Q: What are the two sequences?

A: The target is formate dehydrogenase from Methanosarcinales: MRFVIDVGKCIDCGGCWVACKDINNVMEGIERIRIVTLNEGKSGEKNVPIQCFHCDHPACMLVCPQEAITKRDDGIVLVNQDKCVGCRYCLWACPYGTPQFKKMGSVMEKCTYCVERIDSGLRPACGGFCATKAIFAGKSASEVDTKASSIGAARVKGPTNPDAAYKGVTL

The starting design is a 77-residue minibinder: DKMKKEKEIFNEIQKKGFNFSELLSFSAIASKKLYPNEKPSKILKRLKKIFKKNGIPFDEDNEPTEEQKKYFLKKLQ

In silico complex, binder last:
Amino acid sequence: MRFVIDVGKCIDCGGCWVACKDINNVMEGIERIRIVTLNEGKSGEKNVPIQCFHCDHPACMLVCPQEAITKRDDGIVLVNQDKCVGCRYCLWACPYGTPQFKKMGSVMEKCTYCVERIDSGLRPACGGFCATKAIFAGKSASEVDTKASSIGAARVKGPTNPDAAYKGVTL
Amino acid sequence: DKMKKEKEIFNEIQKKGFNFSELLSFSAIASKKLYPNEKPSKILKRLKKIFKKNGIPFDEDNEPTEEQKKYFLKKLQ
């Protein structure tokens, strides 16, 4: 498991995507983590942080003709931007729409689980800058699994077997 | 044999009313399971032929609509 998100705690403050853009030097106009509003202006309105789920069976990897997308042994899914030609097949194949492109032909951006921070023994920035602690992203999969169980978060369903769990919404 | 099974799986997935990205994801995973040593470029070429034959082509000259990129979130609404 890579992410546990308690939707009931999200206040749409933007701390997560601001921190992500700053720490990861994300290009202007792109957000690797986005807050999606469900039932906007209606009963049951919810703010849902959505990022790459680092799936067990990433369809994005299966359709990348440049073989730019890989899954590490620790489960982190990455794009090698030097190989990326901006074809967008990964976006076509992602059920969650998490690969981002600024314009046609630009290289793909998505959540990297802050891999440089992980490799340095740190946590992903989005969880650390979430003021309400709605986002939990840990150093290890077992730590995140424990968090998911402790709050009763349910794993996201889908063909790719996503490595994220949500409380307060069924995804 | 494998090509026939791949097309049958595609048709069963399509009958379930999944949106485009779900259909493509399931199809790519099924294709990889049937052809475990095949490179992504070959899988992609075969899927593009299947999708085009079924009237739902995809290619690198276009991008998914915002609705296609967010389809699963719309199912929750």

Q: Where does the binder sit?

A: Its helices 2 and 3 and the following loop cover the target's L62, P65, Y89, W92, A93 and P159. Helix 4 and the tail reach the target's V36, L38, I50, Y96 and L171. All structures and binding effects here are computed estimates, untested by experiment.

Q: Is T65S predicted to be enhancing, neutral or detrimental for affinity?

A: Enhancing. Binder position 65, in helix 4, makes no steady contact with either side chain. Nearby, binder E60 trades a backbone hydrogen bond to the target's Y89 for a side-chain one and leaves the target's C87. Removing a methyl group may act indirectly, by letting the binder settle differently. T65S enters the working design.

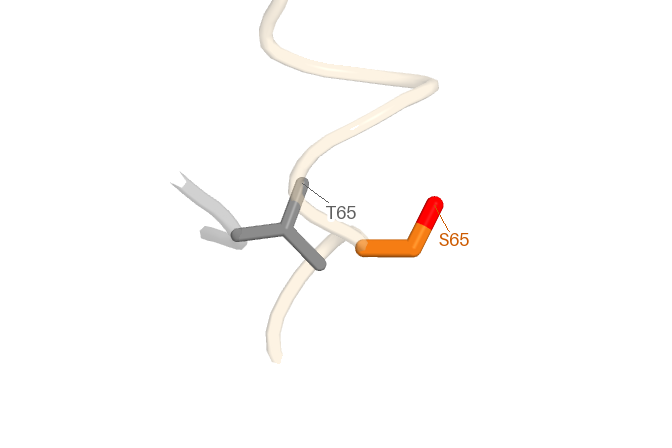
T65S, with the old binder overlaid on the new pose and no target residue close enough to draw; close-ups show old side chains gray, new ones orange and target residues blue. Dashes in these pictures mark polar contacts in a single prediction; some don't hold up in repeat predictions, and the text doesn't count them.

Q: Does K39N bring stronger predicted binding than the working design?

A: No, it weakens sharply. Both residues at this binder loop position only graze the target's E67. Elsewhere, binder P64 leaves the target's W92 and binder F72 leaves its F53. Losing a positive charge near a glutamate may matter, but so faint a contact hardly explains the drop. K39 stays.

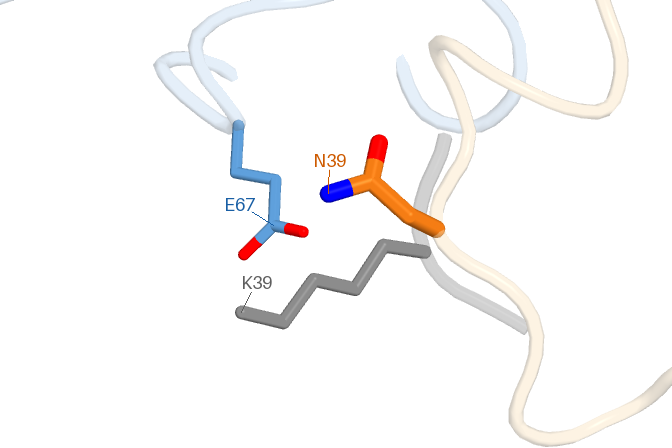
K39N beside the target's E67.

Q: What affinity change is expected for D61A/N62P?

A: A large decrease. Neither binder loop residue had a steady contact. A61 now rests against the target's W92, but binder E60 loses its hydrogen bond to the target's Y89, and binder F72 leaves F53. Proline may constrain the loop unhelpfully, though the substitutions cannot be separated. Neither is kept.

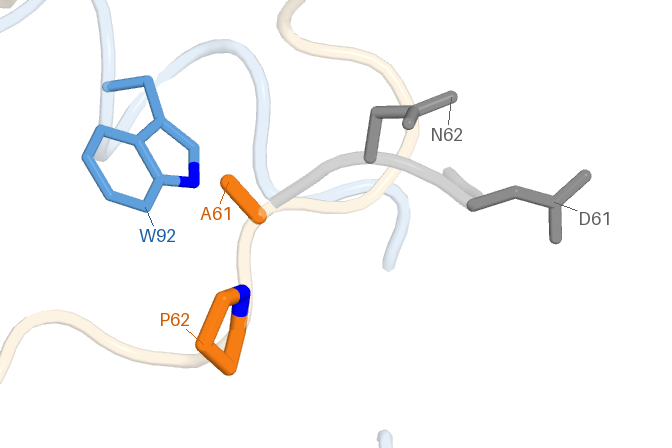
D61A/N62P near the target's W92, with the old binder overlaid on the new pose.

Q: Is A28N/P64F/K75Q favourable or unfavourable for predicted binding?

A: Strongly unfavourable, and no reliable bound arrangement emerges. In the working design, binder A28 in helix 2 meets the target's L62, loop residue P64 meets W92, and K75 in helix 4 brushes T170. A polar amide against leucine or a bulky ring against tryptophan could be responsible, but that is conjecture. All three are dropped.

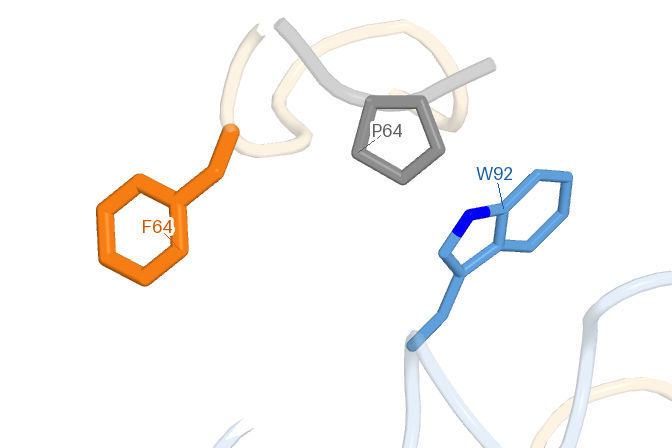
P64F near the target's W92, with the variant overlaid on the earlier pose.

Q: Tell me whether S21W is predicted to gain or lose affinity.

A: It loses a great deal. Binder S21, in helix 2, hydrogen-bonds to the backbone of the target's W92. Tryptophan gives that up and lies against the target's C94 and P95 instead. The position seems to suit a small polar group that can approach the backbone, so serine remains.

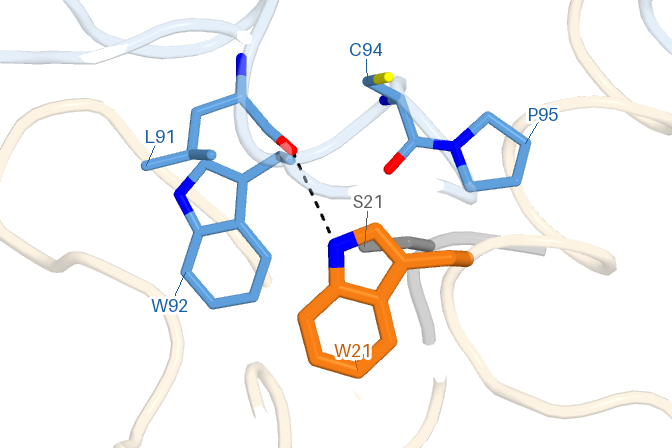
S21W with the target's L91, W92, C94 and P95.

Q: How would you classify the predicted effect of F72L?

A: Detrimental. Binder F72, in helix 4, spans the target's I50, F53, Y96 and L171, whereas leucine reaches only I50. Being hydrophobic is apparently insufficient, and the broad ring is probably needed to fill this partly aromatic pocket. F72 is retained.

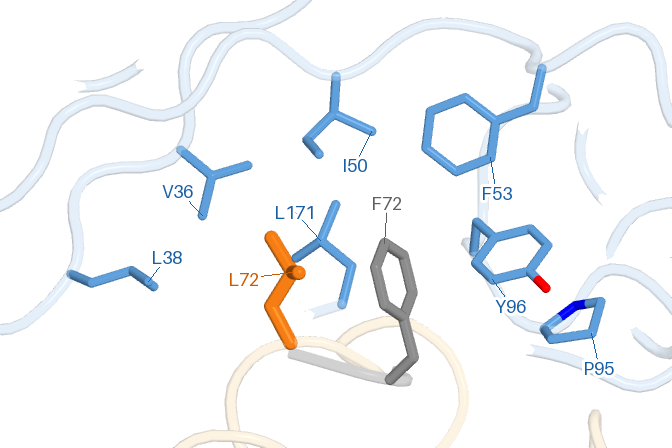
F72L among target residues including I50, F53, Y96 and L171.

Q: Does E63Q/P64S strengthen binding in the model?

A: Yes. In the binder's loop, E63 gives up a salt bridge with the target's R88, and both positions leave W92; Q63 merely skims L91. However, binder S25, S65 and Q68 gain hydrogen bonds to the backbones of the target's A93, G97 and P95, respectively. A more flexible loop may let the helices seat better, though neither substitution can be credited alone. Both join the working design.

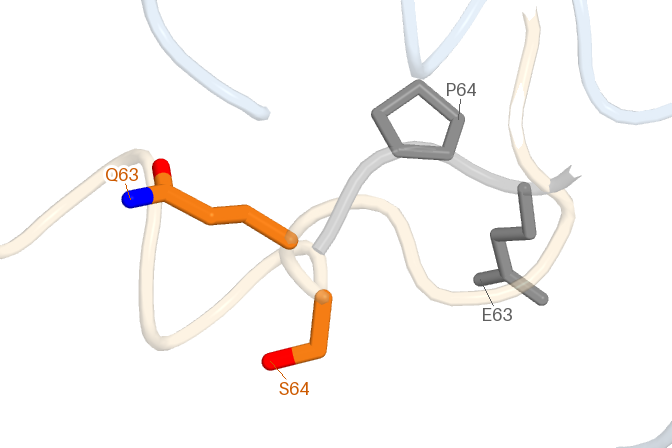
E63Q/P64S, with the old binder overlaid on the new pose and no target residue close enough to draw.

Q: What is the expected affinity change for F26Y/Y35F/K69S?

A: An increase. Binder position 26, in helix 2, stays against the target's P159, and loop position 35 still has no steady contact. In helix 4, K69 lay across the target's V36, I50 and G97, hydrogen-bonding to the G97 backbone. S69 keeps that bond and adds others to the target's R34 and Y96 backbone.

Binder S65 also gains bonds to the target's R34 and P99 backbone, while binder E66 loses its salt bridge with R34. Replacing a long, positive lysine near an arginine plausibly allows this close polar network, but no variant isolates K69S. All three are carried forward.

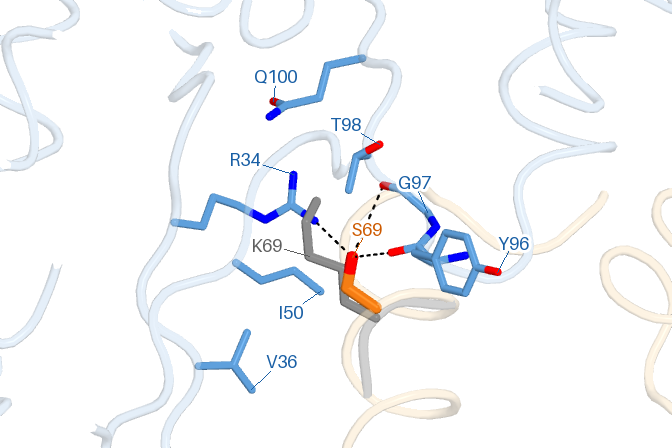
K69S among target residues including R34, Y96 and G97.

Q: State whether S25A looks favourable or unfavourable in the predictions.

A: Neither; it looks neutral. This helix 2 position in the binder loses its hydrogen bond to the target's A93 backbone but still touches P95. That bond appears dispensable. The working design keeps serine.

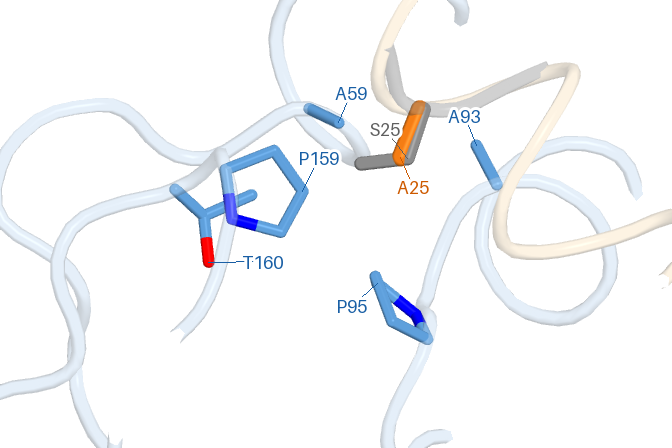
S25A near the target's A59, A93, P95, P159 and T160.

Q: Is F20Y/E22K/I29K expected to gain or lose affinity?

A: It loses heavily, with no trustworthy placement on the target. All three lie in binder helix 2, where F20 rested on the target's W92, E22 grazed P95, and I29 covered P159 and T160. Putting a charge on the last patch could be costly, but the cause is unresolved. None is adopted.

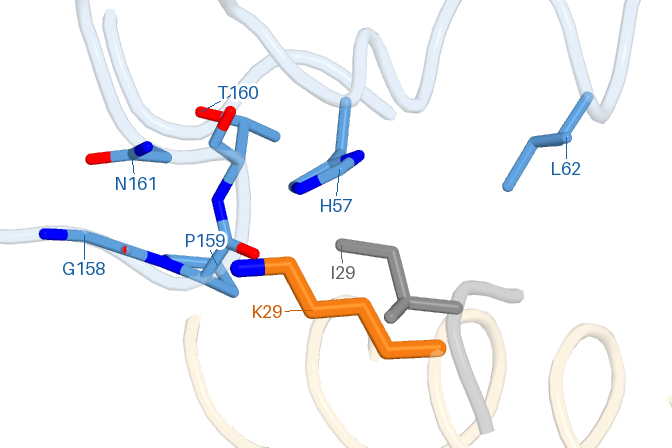
I29K near target residues including L62, P159 and T160, with the variant overlaid on the earlier pose.

Q: Classify the predicted effect of S25G/Q63M.

A: Neutral. Binder G25 loses the bond to the target's A93 and only brushes A59 and A93, while binder Y26 picks up the target's P95, perhaps compensating. M63 skims the target's L91 much as glutamine did. Position 25 again tolerates a smaller residue, and the working design is unchanged.

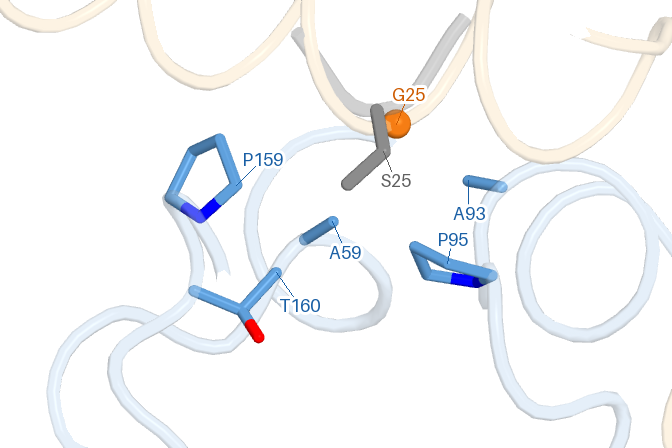
S25G near the target's A59, A93, P95, P159 and T160.

Q: Does S25N/L73M improve on the working design's predicted binding?

A: No, binding weakens. Binder N25 preserves the bond to the target's A93, and M73 in helix 4 meets the same target residues as leucine: V36, L38, V48, I50 and L171. Elsewhere, binder F72 leaves the target's I50, and binder S65 loses its backbone bond to R34. Either replacement might nudge the fit, but the contacts do not say which. Both are discarded.

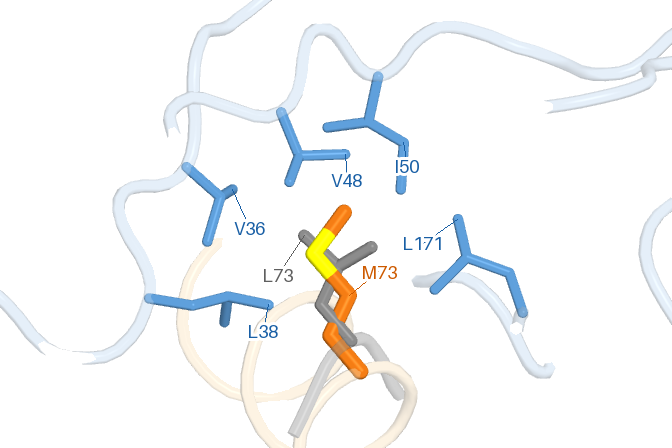
L73M against the target's V36, L38, V48, I50 and L171.

Q: What affinity change is expected from L23I?

A: None to speak of. Binder position 23 is in helix 2 but makes no steady target contact with either of these similar side chains. Leucine stays.

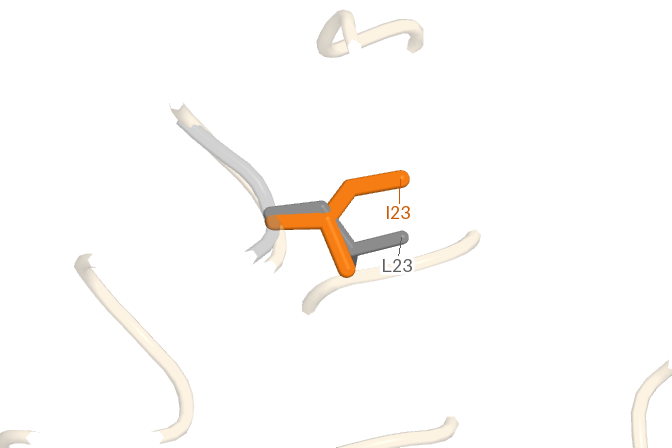
L23I, with no target residue close enough to draw.

Q: Is S69H/K74I predicted to be favourable or unfavourable?

A: Unfavourable. Binder H69 keeps the bonds to the target's Y96 and G97 backbone, but presses against R34 without hydrogen-bonding to it. Binder S65 loses its backbone bond to R34 and its bond to the target's P99. Also in helix 4, I74 barely reaches the target's L38, where lysine rested. Histidine may crowd the polar network, though K74I could contribute. Neither is kept.

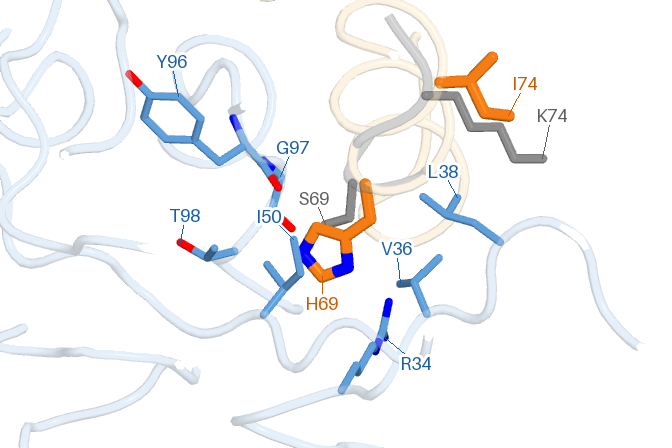
S69H/K74I with target residues including R34, L38, Y96 and G97.

Q: Tell me whether S69N/F72Y/L73D gains or loses predicted affinity.

A: It loses affinity. Binder N69 exchanges serine's hydrogen bonds for one to the target's Q100. Y72 leaves the phenylalanine's pocket for the target's L91 and G97. D73 forms a salt bridge with the target's R34 but retains only V36 from leucine's hydrophobic patch. The new polar contacts apparently cannot repay the combined losses along helix 4, and the working design stands.

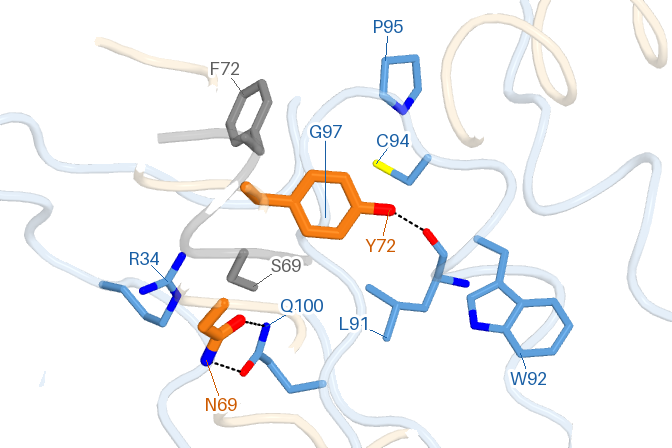
F72Y and S69N near target residues including R34, L91, G97 and Q100, with the old binder overlaid on the new pose.

Q: How would you classify A28L/S69F/Q77N for predicted affinity?

A: Detrimental. Binder L28 adds the target's V63 to its L62 contact, but binder F20 and L24 both leave W92. F69 lies against the target's R34, V36 and I50 with none of serine's hydrogen bonds. At the binder's tip, the shorter N77 loses the target's L38 and a bond to the T170 backbone. Any of these could hurt, and none is carried forward.

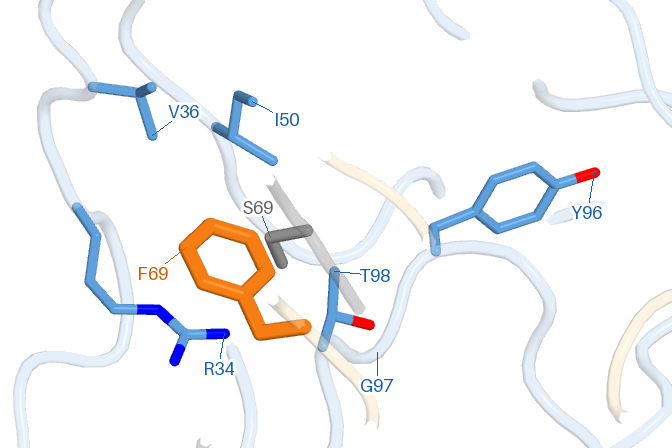
S69F among target residues including R34, V36 and I50.

Q: Does Y26K/L44F bring stronger predicted binding?

A: No, it is much weaker. Binder K26 still touches the target's P159. In helix 3, F44 keeps the target's Y89 but shifts from P65 to V63, while binder P40 loses the target's V63 and E67. A larger ring may displace helix 3, or lysine may cover proline less well than tyrosine does. Both are rejected.

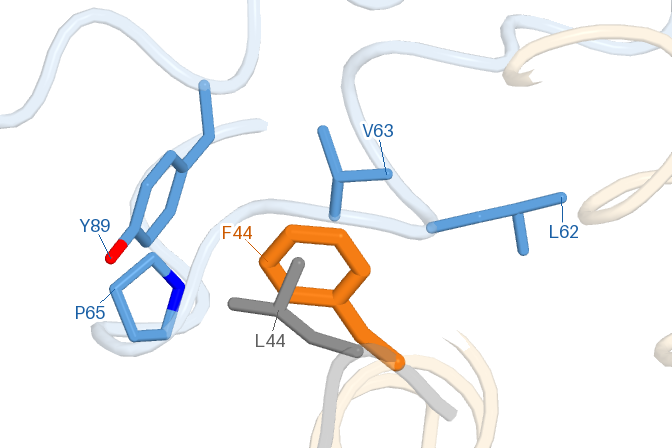
L44F with the target's L62, V63, P65 and Y89.

Q: Which design is best overall?

A: The one carrying F26Y/Y35F/E63Q/P64S/T65S/K69S. It has a confidently modelled interface and is predicted to bind far better than the start: DKMKKEKEIFNEIQKKGFNFSELLSYSAIASKKLFPNEKPSKILKRLKKIFKKNGIPFDEDNQSSEEQSKYFLKKLQ

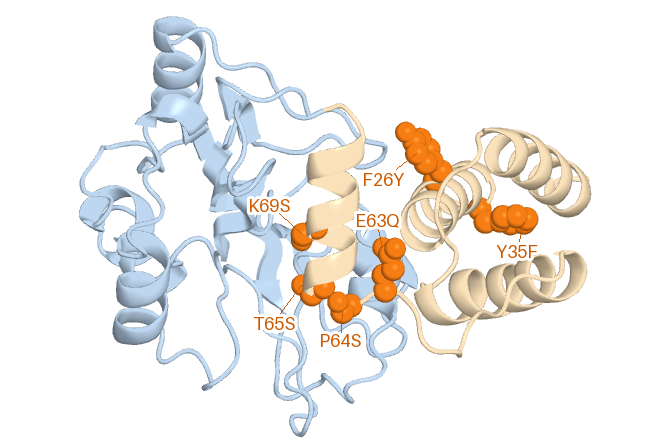
The final complex, with the target pale blue, the binder pale orange and side chains that differ from the start as orange spheres.

Q: What does this target want from a binder?

A: The predictions favor small polar residues at binder positions 65 and 69, bonding to the target's R34 and its backbone around G97. Beside them, they favor phenylalanine at 72 for the target's I50, F53 and Y96 pocket, and leucine at 73 for the adjoining hydrophobic strands.

On the other side, they favor serine at binder position 21 against the target's W92 backbone. The best design also covers the target's W92 with F20 and L24, L62 with A28, P159 with Y26 and I29, and Y89 with L44, although these are not tested singly. Binder K39 is worth keeping for unclear reasons, while positions 23 and 25 tolerate modest changes.

The predictions argue against tryptophan at 21, leucine at 72 and, less certainly because other substitutions came along, larger residues at 69 or a charge at 73. Salt bridges alone are a poor guide, since designs that lose one can improve and a design that gains one can decline.